Designing a nanobody against PurS

How can a few antibody loops hold a surface that mixes positive charge, negative charge and nonpolar side chains? Each charge that is buried needs a partner to replace the water it loses, while each nonpolar patch needs a side chain of matching shape. This is the problem posed by PurS, a subunit of phosphoribosylformylglycinamidine synthase, here from a bacterium of the Terrabacteria group.

The target sequence is: MYYKATIRVTLRPSVLDPAGVAVRSGLQQLGYTGVSNVRIGKYIELELEATDDAEARRQIDRLCDQMLANPVIEVYKFEIAALEAAAR

The starting nanobody (VHH) is: EVQLVESGGGLVQPGGSLRLSCAASGRTDGILSMGWYRQAPGKGRELVAGIRSSGRIIGYADSVKGRFTISRDNAKNTLYLQMNSLRPEDTAVYYCAFREFGGRFWLPEEFEYWGQGTLVTVSS

The predicted pose of the binder on its target:
């Protein structure tokens, strides 16, 4: 089966996000004073082949841990969706 | 949005065993990291064992390796900690903790959902 994965990579919650701080400051200057805790990250889409949902999740977790997120400073979330039965 | 309830704590003699359970409810399908932490009196919370939602065990604290086993039952949304060969220094409040993201570091302040804890006392 084929799966589409959507992956979000952000800095660890305990790590300062200088880009987020800068964006929040700019938003405050524009009058959006109720905005707090701006975090900026990466959005990744990919497709992969797996036998079932559990295998797809294992592969994506490995991909994130090994490649897509910097293990020192970043964390990740992902979601999967099965695609229609596809030709090989 | 996730609620966690621990159970299975109690008083046990050194060398004994306990099995802790953490029942999860609410929106659990986005959870990627699950762990057991413990806090002895006057100390900070320390990671005891961690498991990814994929079932991959991240590891154990050195002080419990070979004695404790983390596991989960996906169908029941339940996380377990089997504690064997208990020692007086294992006395603590045990907490389960979940978060919606994966990552290498398992600092307690980076976990989003916590149970209220279950007390384990190991005493002669």
């Amino acid at each position: 089966m084929y799966y589409k994965a959507t992956i979000r990579v952000t800095l660890r919650p305990s790590v300062l996000d200088p880009a987020g701080v800068a964006v929040r400051s700019g938003l405050q200057q524009l009058g959006y004073t109720g905005v707090s805790n701006v975090r900026i990250g990466k959005y990744i889409e990919l497709e992969l082949e797996a036998t079932d949902d559990a295998e797809a999740r294992r592969q994506i977790d490995r991909l994130c841990d090994q490649m897509l997120a910097n293990p020192v400073i970043e964390v990740y979330k992902f979601e999967i969706a099965a695609l229609e039965a596809a030709a090989r | 949005e996730v609620q966690l309830v621990e159970s299975g704590g109690g008083l046990v003699q050194p060398g004994g065993s306990l099995r802790l359970s953490c029942a999860a409810s609410g929106r659990t399908d986005g959870i990627l990291s699950m762990g057991w932490y413990r806090q002895a009196p006057g100390k900070g919370r320390e990671l005891v064992a961690g498991i990814r939602s994929s079932g991959r065990i991240i590891g154990y604290a050195d002080s419990v390796k070979g004695r404790f086993t983390i596991s989960r039952d996906n169908a029941k949304n339940t996380l377990y900690l089997q504690m064997n060969s208990l020692r007086p220094e294992d006395t603590a409040v045990y907490y389960c903790a979940f978060r919606e993201f994966g990552g290498r570091f398992w600092l307690p302040e980076e976990f989003e959902y916590w149970g209220q804890g279950t007390l384990v006392t190991v005493s002669s």

Residues are numbered sequentially along each chain, without an antibody numbering scheme. The site on the target comprises helical residues Arg57 and Asp61, a strand from Val75 to Phe78, and loops carrying Arg12, Pro13, Ser14, Pro71 and Val72. All structures here are models, and every effect on binding is predicted from them rather than measured. Each round changes the binder and is compared with the current lead, the best design up to that point.

Round 1. G103F and R104V both fall in CDR3. Gly103 only grazes target Val75 and Tyr76, while Arg104 forms a salt bridge with target Asp65 and rests on Pro71. The predicted effect is strongly negative, and no reliable binding pose emerges. A ring may not fit where glycine sat, and valine cannot pair with an acid, but the two causes cannot be separated.

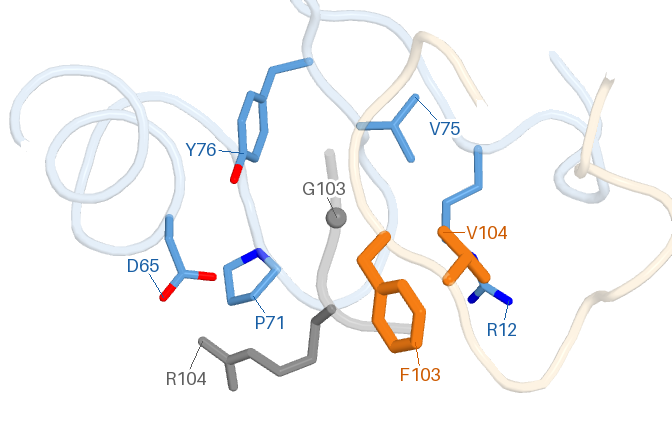
G103F and R104V overlaid on the lead's pose near target Asp65, Pro71, Val75 and Tyr76, with old side chains gray, new ones orange and target residues blue. Dashes in these pictures mark polar contacts in a single prediction; the text counts only contacts that most of the models share.

Round 2. F101L and E110S alter CDR3. Phe101 lies against target Pro13, Val75 and Lys77; Glu110 touches that same proline, pairs with Arg12 and hydrogen-bonds to Ser14. The pair has a negative predicted effect, leaving the binder's placement uncertain. Leucine offers less surface and serine has no charge, so either could loosen the hold on this target loop.

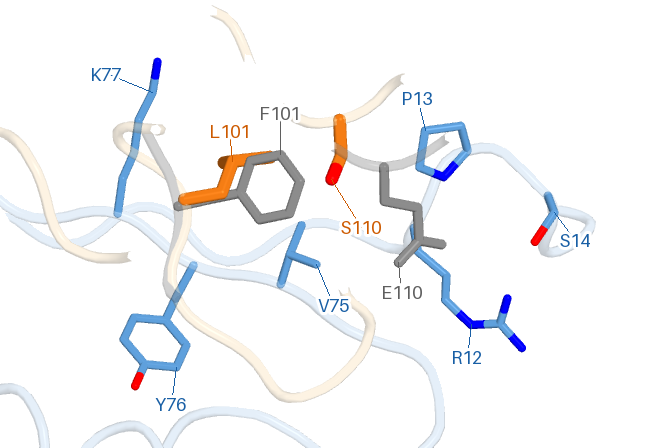
F101L and E110S near target Arg12, Pro13, Ser14 and Val75.

Round 3. R52E in CDR2 joins F101L and G103L. Arg52 pairs with target Asp61 and Asp65 and hydrogen-bonds to Tyr76, while Phe101 and Gly103 lie beside the target strand. The predicted effect is sharply negative, with no dependable model of the complex. Placing an acid opposite aspartates plausibly causes repulsion, though the leucines may contribute.

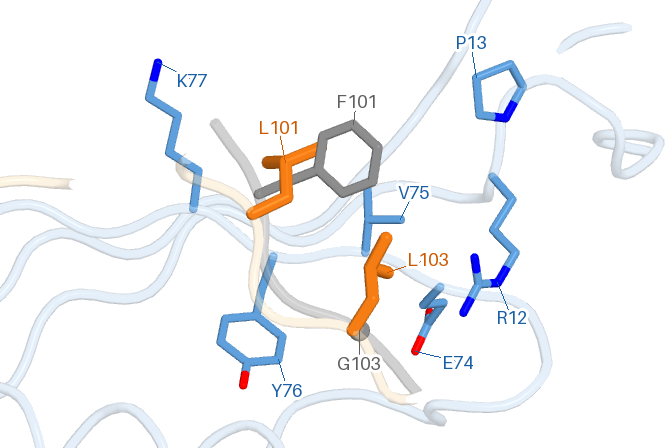
F101L and G103L near target Pro13, Val75, Tyr76 and Lys77.

Round 4. The changes are R56H, F101R and F105L. In CDR2, Arg56 sits near the like charge of target Arg62. Phe101 covers target Pro13, Val75 and Lys77, and CDR3's Phe105 leans on target Arg12 and Val72. A large negative effect is predicted, and the pose becomes unreliable. Any relief of repulsion at position 56 is probably outweighed by losing both rings and bringing arginine near target Lys77.

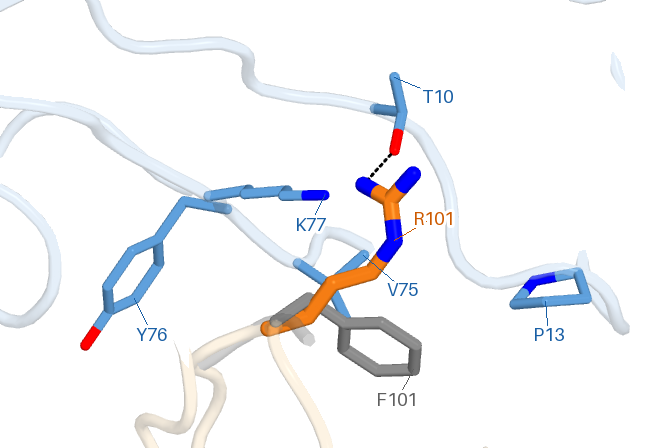
F101R near target Pro13, Val75 and Lys77.

Round 5. G102I adds a side chain to a CDR3 residue whose backbone hydrogen-bonds to the backbone of target Tyr76. The predicted effect is positive, and this becomes the current lead. Ile102 keeps the bond and settles against target Tyr76 and Phe78. Elsewhere, binder Leu32 leaves Phe78, Arg52 loses its bond to Tyr76, and Phe101 leaves Lys77. The new nonpolar contact apparently outweighs these losses, and a β-branched residue may also suit a backbone paired with a strand.

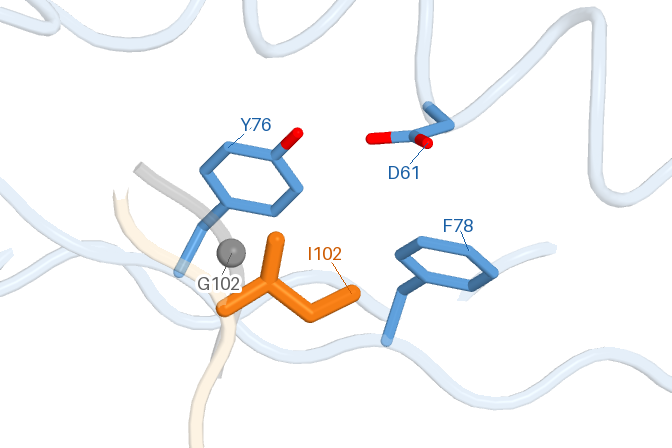
G102I near target Asp61, Tyr76 and Phe78.

Round 6. L107P replaces a CDR3 leucine that just brushes target Arg12. The predicted effect is essentially neutral, so the lead keeps leucine. Proline makes equally faint contact, suggesting that this position contributes little directly.

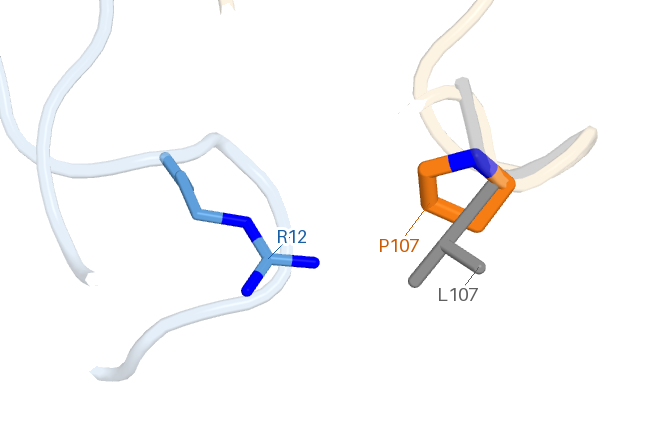
L107P near target Arg12.

Round 7. I102L, R104L and E110A are made together. Ile102 lies on target Tyr76 and Phe78, Arg104 on Pro71, and Glu110 engages Arg12, Pro13 and Ser14. Here the predicted effect is heavily negative, and the binder finds no convincing position. Alanine cannot supply glutamate's salt bridge or side-chain hydrogen bond, a plausible cost, although either leucine may also fit poorly.

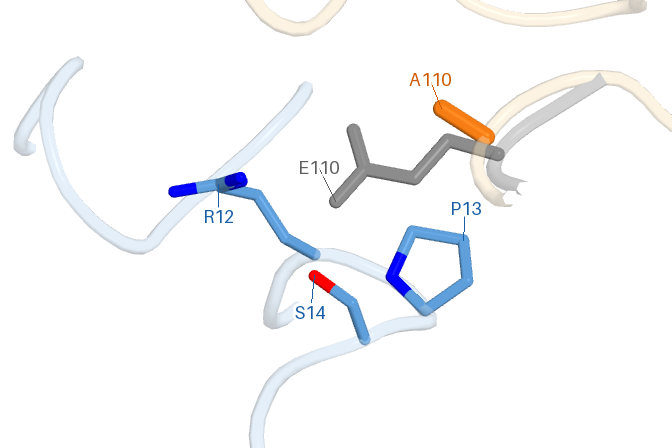
E110A overlaid on the lead's pose near target Arg12, Pro13 and Ser14.

Round 8. R52K, S54T and E100D are all conservative. Arg52 pairs with target Asp61, Ser54 in CDR2 makes no consistent contact, and Glu100 in CDR3 scarcely reaches target Lys77. Together they have a positive predicted effect, and all three are carried forward. Lys52 keeps the salt bridge, Thr54 meets Arg57, Arg58 and Asp61 on the target helix, and Asp100 pairs with Lys77, while binder Glu110 lies less closely against target Arg12. Added helix contact and a better-placed acid could both help, but neither is tested alone.

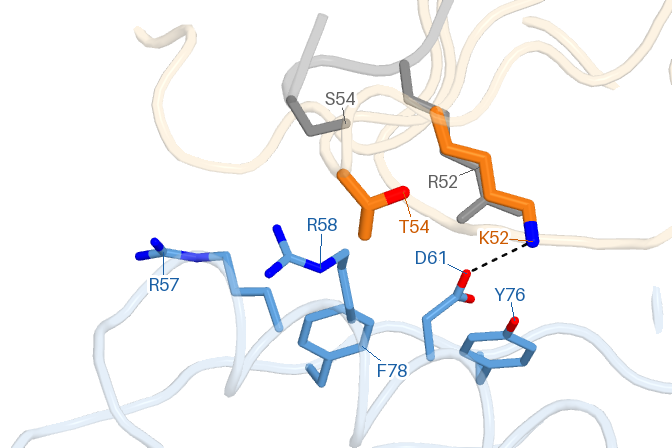
R52K and S54T near target Arg57, Arg58 and Asp61.

Round 9. The changes are L32F, D100Y and F105M. Leu32 in CDR1 touches target Lys77, Asp100 pairs with that lysine, and Phe105 lies on target Arg12 and Val72. The predicted effect is strongly negative, with no trustworthy pose. Removing the acid while bringing rings toward Lys77 may crowd the site, and methionine may be a poor substitute for the flat face of Phe105.

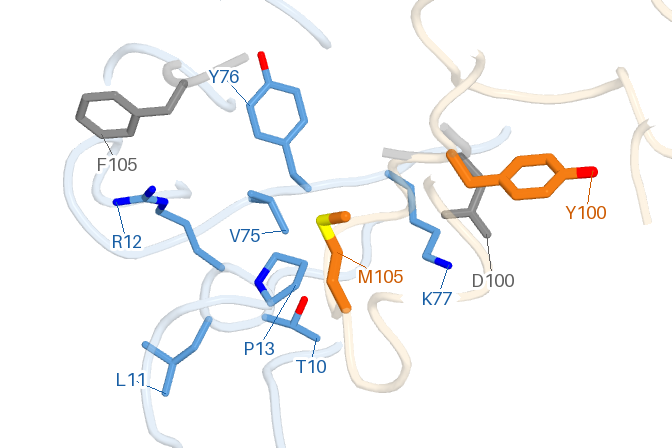
F105M and D100Y overlaid on the lead's pose near target Arg12, Pro13 and Lys77.

Round 10. L32V shortens the side chain touching target Lys77, and L107F enlarges the one skimming target Arg12. The effect is predicted to be negative. Val32 has no lasting target contact, and Phe107 still only skims Arg12. Valine is probably too short, though an indirect cost from the ring cannot be excluded.

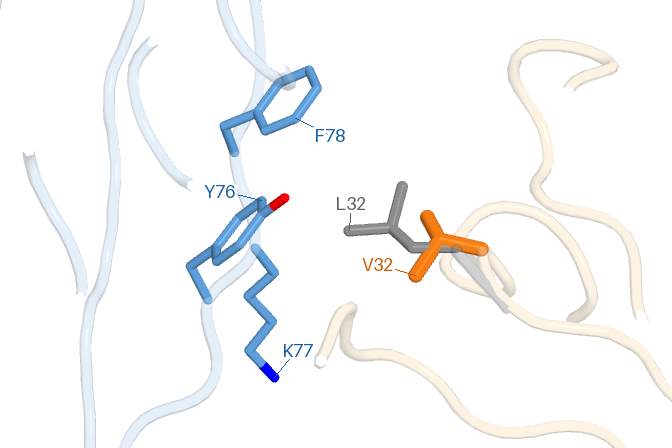
L32V near target Tyr76, Lys77 and Phe78.

Round 11. K52R, D100E and I102G restore starting residues. Lys52 pairs with target Asp61, Asp100 with Lys77, and Ile102 covers Tyr76 and Phe78. The predicted effect is negative and large. Arg52 keeps its salt bridge and Gly102 its backbone bond, but Glu100 no longer pairs with Lys77 and the isoleucine's contacts vanish. These losses likely outweigh what returns, including the bridge from binder Arg104 to target Asp65.

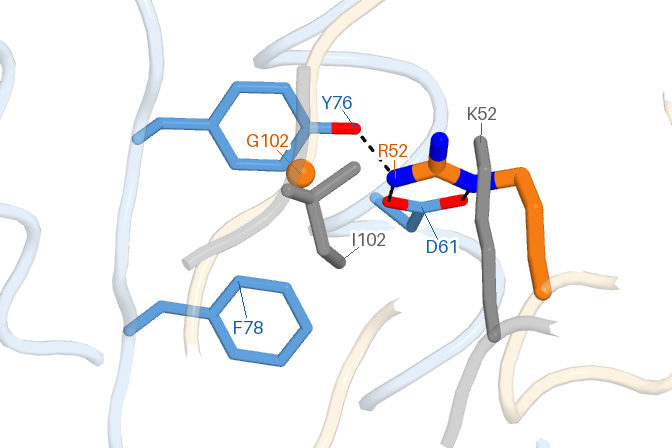
I102G and K52R near target Asp61, Tyr76 and Phe78.

Round 12. F101N puts a small amide in place of the ring resting on target Pro13 and Val75. This single change has a strongly negative predicted effect, and the complex can no longer be modelled with confidence. Proline and valine side chains offer asparagine no hydrogen-bond partners, so this patch seems to need a broad nonpolar cover.

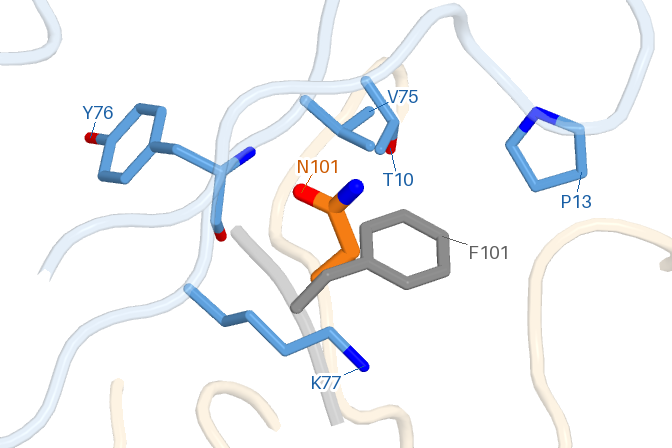
F101N overlaid on the lead's pose near target Pro13, Val75 and Lys77.

Round 13. T54N, F101L and I102G span CDR2 and CDR3. Thr54 lies against the target helix, Phe101 against Pro13 and Val75, and Ile102 against Tyr76 and Phe78. The prediction is a large negative effect. Asn54 keeps only faint helix contact and Gly102 only its backbone bond, while Leu101 still reaches target Pro13 and Val75 and adds Lys77. Lost side-chain contact at 54 and 102 is a likely cost, even though binder Leu32 gains target Tyr76 and Phe78.

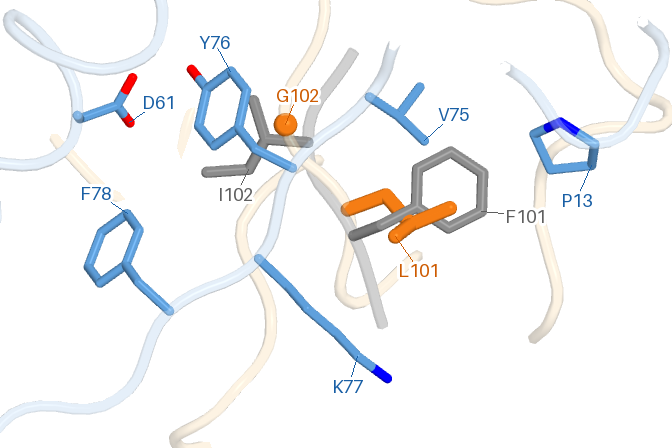
F101L and I102G near target Pro13, Val75, Tyr76 and Phe78.

Round 14. L32M accompanies L107P. Leu32 touches target Lys77, and Leu107 is at the fringe of target Arg12. The predicted effect is positive, and both changes enter the lead. Met32 spans target Lys77 and Phe78, whereas Pro107 remains marginal. Since L107P alone was neutral on an earlier lead, the longer, flexible methionine is the likelier source of the gain.

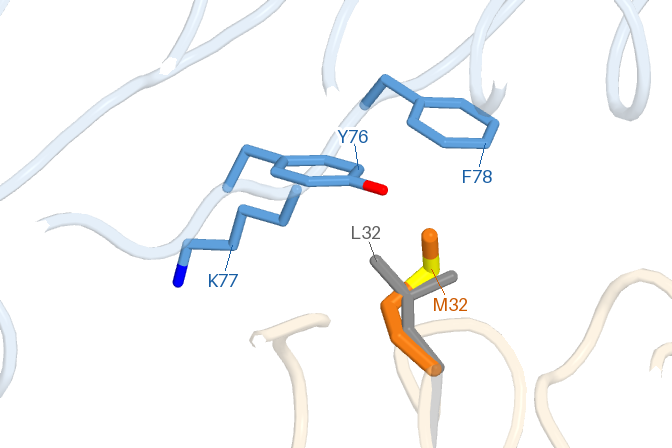
L32M near target Tyr76, Lys77 and Phe78.

Round 15. D100E lengthens the acid paired with target Lys77, and F101L replaces the ring on target Pro13 and Val75. A strongly negative effect is predicted. Glu100 keeps the salt bridge, and Leu101 touches target Val75, Tyr76 and Lys77 but leaves Pro13. Leucine may cover this patch less fully than phenylalanine even when it reaches the proline, as in round 13; the longer acid may also share the cost.

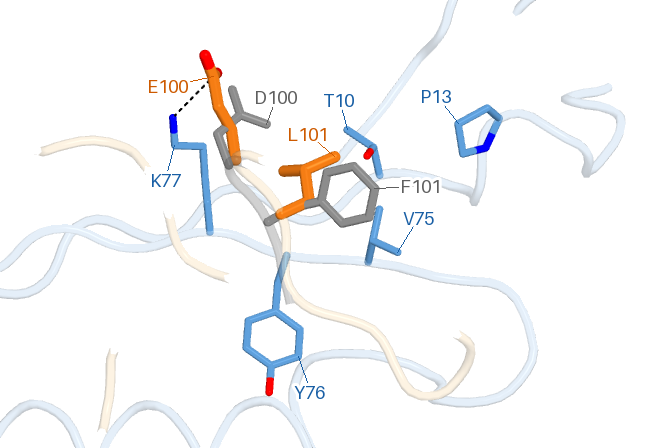
F101L and D100E near target Pro13, Val75 and Lys77.

Round 16. F105N exchanges the ring lying on target Arg12 and Val72 for an amide. Its predicted effect is negative. Asn105 makes a backbone hydrogen bond with Arg12 but gives up the ring's contacts. Binder Arg104 gains a salt bridge with target Asp65, while binder Arg99 comes near the like charge of Arg12. The new polar bonds apparently do not repay the lost aromatic surface.

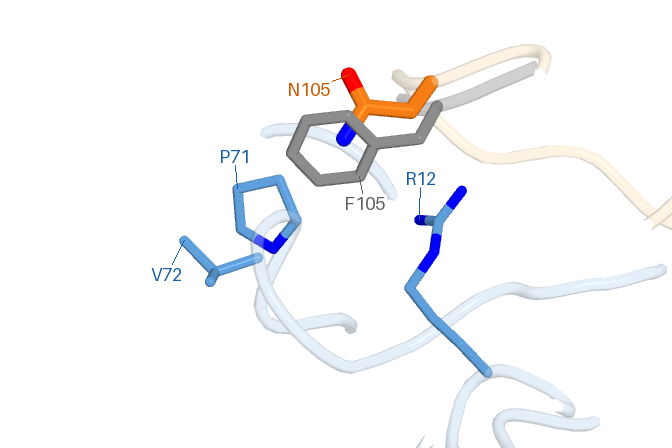
F105N near target Arg12, Pro71 and Val72.

Round 17. M32I and R104Y replace flexible side chains, Met32 on target Lys77 and Phe78 and Arg104 on target Pro71. The predicted effect is severely negative, and no credible pose is found. Isoleucine may lack methionine's reach, or tyrosine may be too bulky beside the proline; without contacts to inspect, the cause stays open.

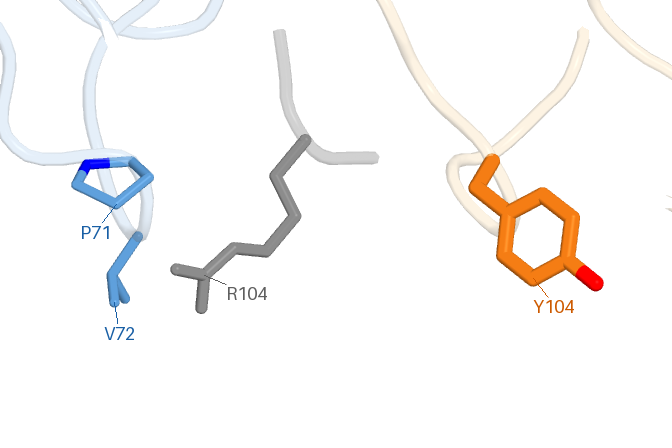
R104Y overlaid on the lead's pose near target Pro71 and Val72.

Round 18. The changes are M32L, D100E and I102G. Met32 spans target Lys77 and Phe78, Asp100 pairs with Lys77, and Ile102 rests on Tyr76. The combination has a large negative predicted effect. The salt bridge and the backbone bond at 102 survive, but Leu32 holds only Phe78 and glycine has no side chain to cover Tyr76. As round 5 suggests, the backbone bond probably works best with nonpolar contact beside it.

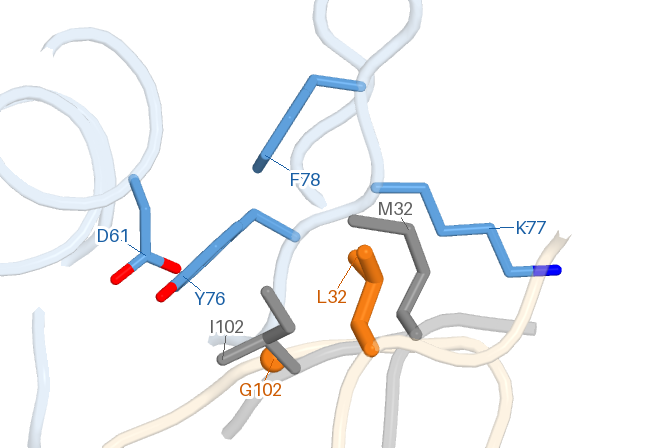
I102G and M32L near target Tyr76, Lys77 and Phe78.

Round 19. K52R and R104A alter the lysine paired with target Asp61 and the arginine resting on target Pro71. The predicted effect is negative. Yet Arg52 pairs with both Asp61 and Asp65, Ala104 still touches Pro71, and binder Arg56 gains a salt bridge to Asp65. The contacts do not explain this result, a reminder that more salt bridges need not mean stronger predicted binding.

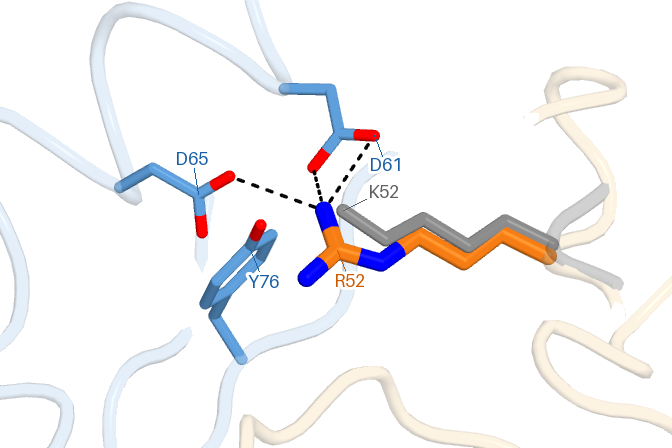
K52R near target Asp61, Asp65 and Tyr76.

The best design overall is the lead from round 14, carrying L32M, R52K, S54T, E100D, G102I and L107P. It is predicted to be far better than the start, and its interface is modelled with confidence.

Its sequence is: EVQLVESGGGLVQPGGSLRLSCAASGRTDGIMSMGWYRQAPGKGRELVAGIKSTGRIIGYADSVKGRFTISRDNAKNTLYLQMNSLRPEDTAVYYCAFRDFIGRFWPPEEFEYWGQGTLVTVSS

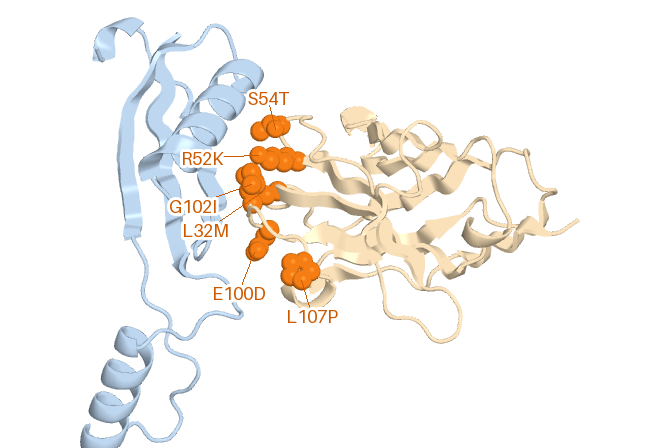
The final complex, with the target pale blue, the binder pale orange and side chains that differ from the start as orange spheres.

What does this target want from a binder? The predictions favor nonpolar cover along its strand and loops: Phe101 over target Pro13 and Val75, Phe105 over Arg12 and Val72, and Ile102 on Tyr76 alongside a backbone hydrogen bond. These binder positions have the clearest evidence, because each was changed alone. A long, flexible Met32 also appears to suit target Lys77 and Phe78.

Around these contacts, the predictions favor complementary charges, with binder Lys52 facing target Asp61, Asp100 facing Lys77 and Glu110 facing Arg12. Binder Thr54 adds contact with the target helix, and Arg104 stays beside target Pro71. These preferences come from combined changes and are less certain. Binder position 107 accepts either leucine or proline.

The predictions argue against a small polar residue at binder position 101 or 105 and against glycine at 102. More tentatively, they disfavor leucine at 101, a short side chain at 32, an acid at 52, bulk at 103, replacing Arg104, and removing the acid at 100 or 110.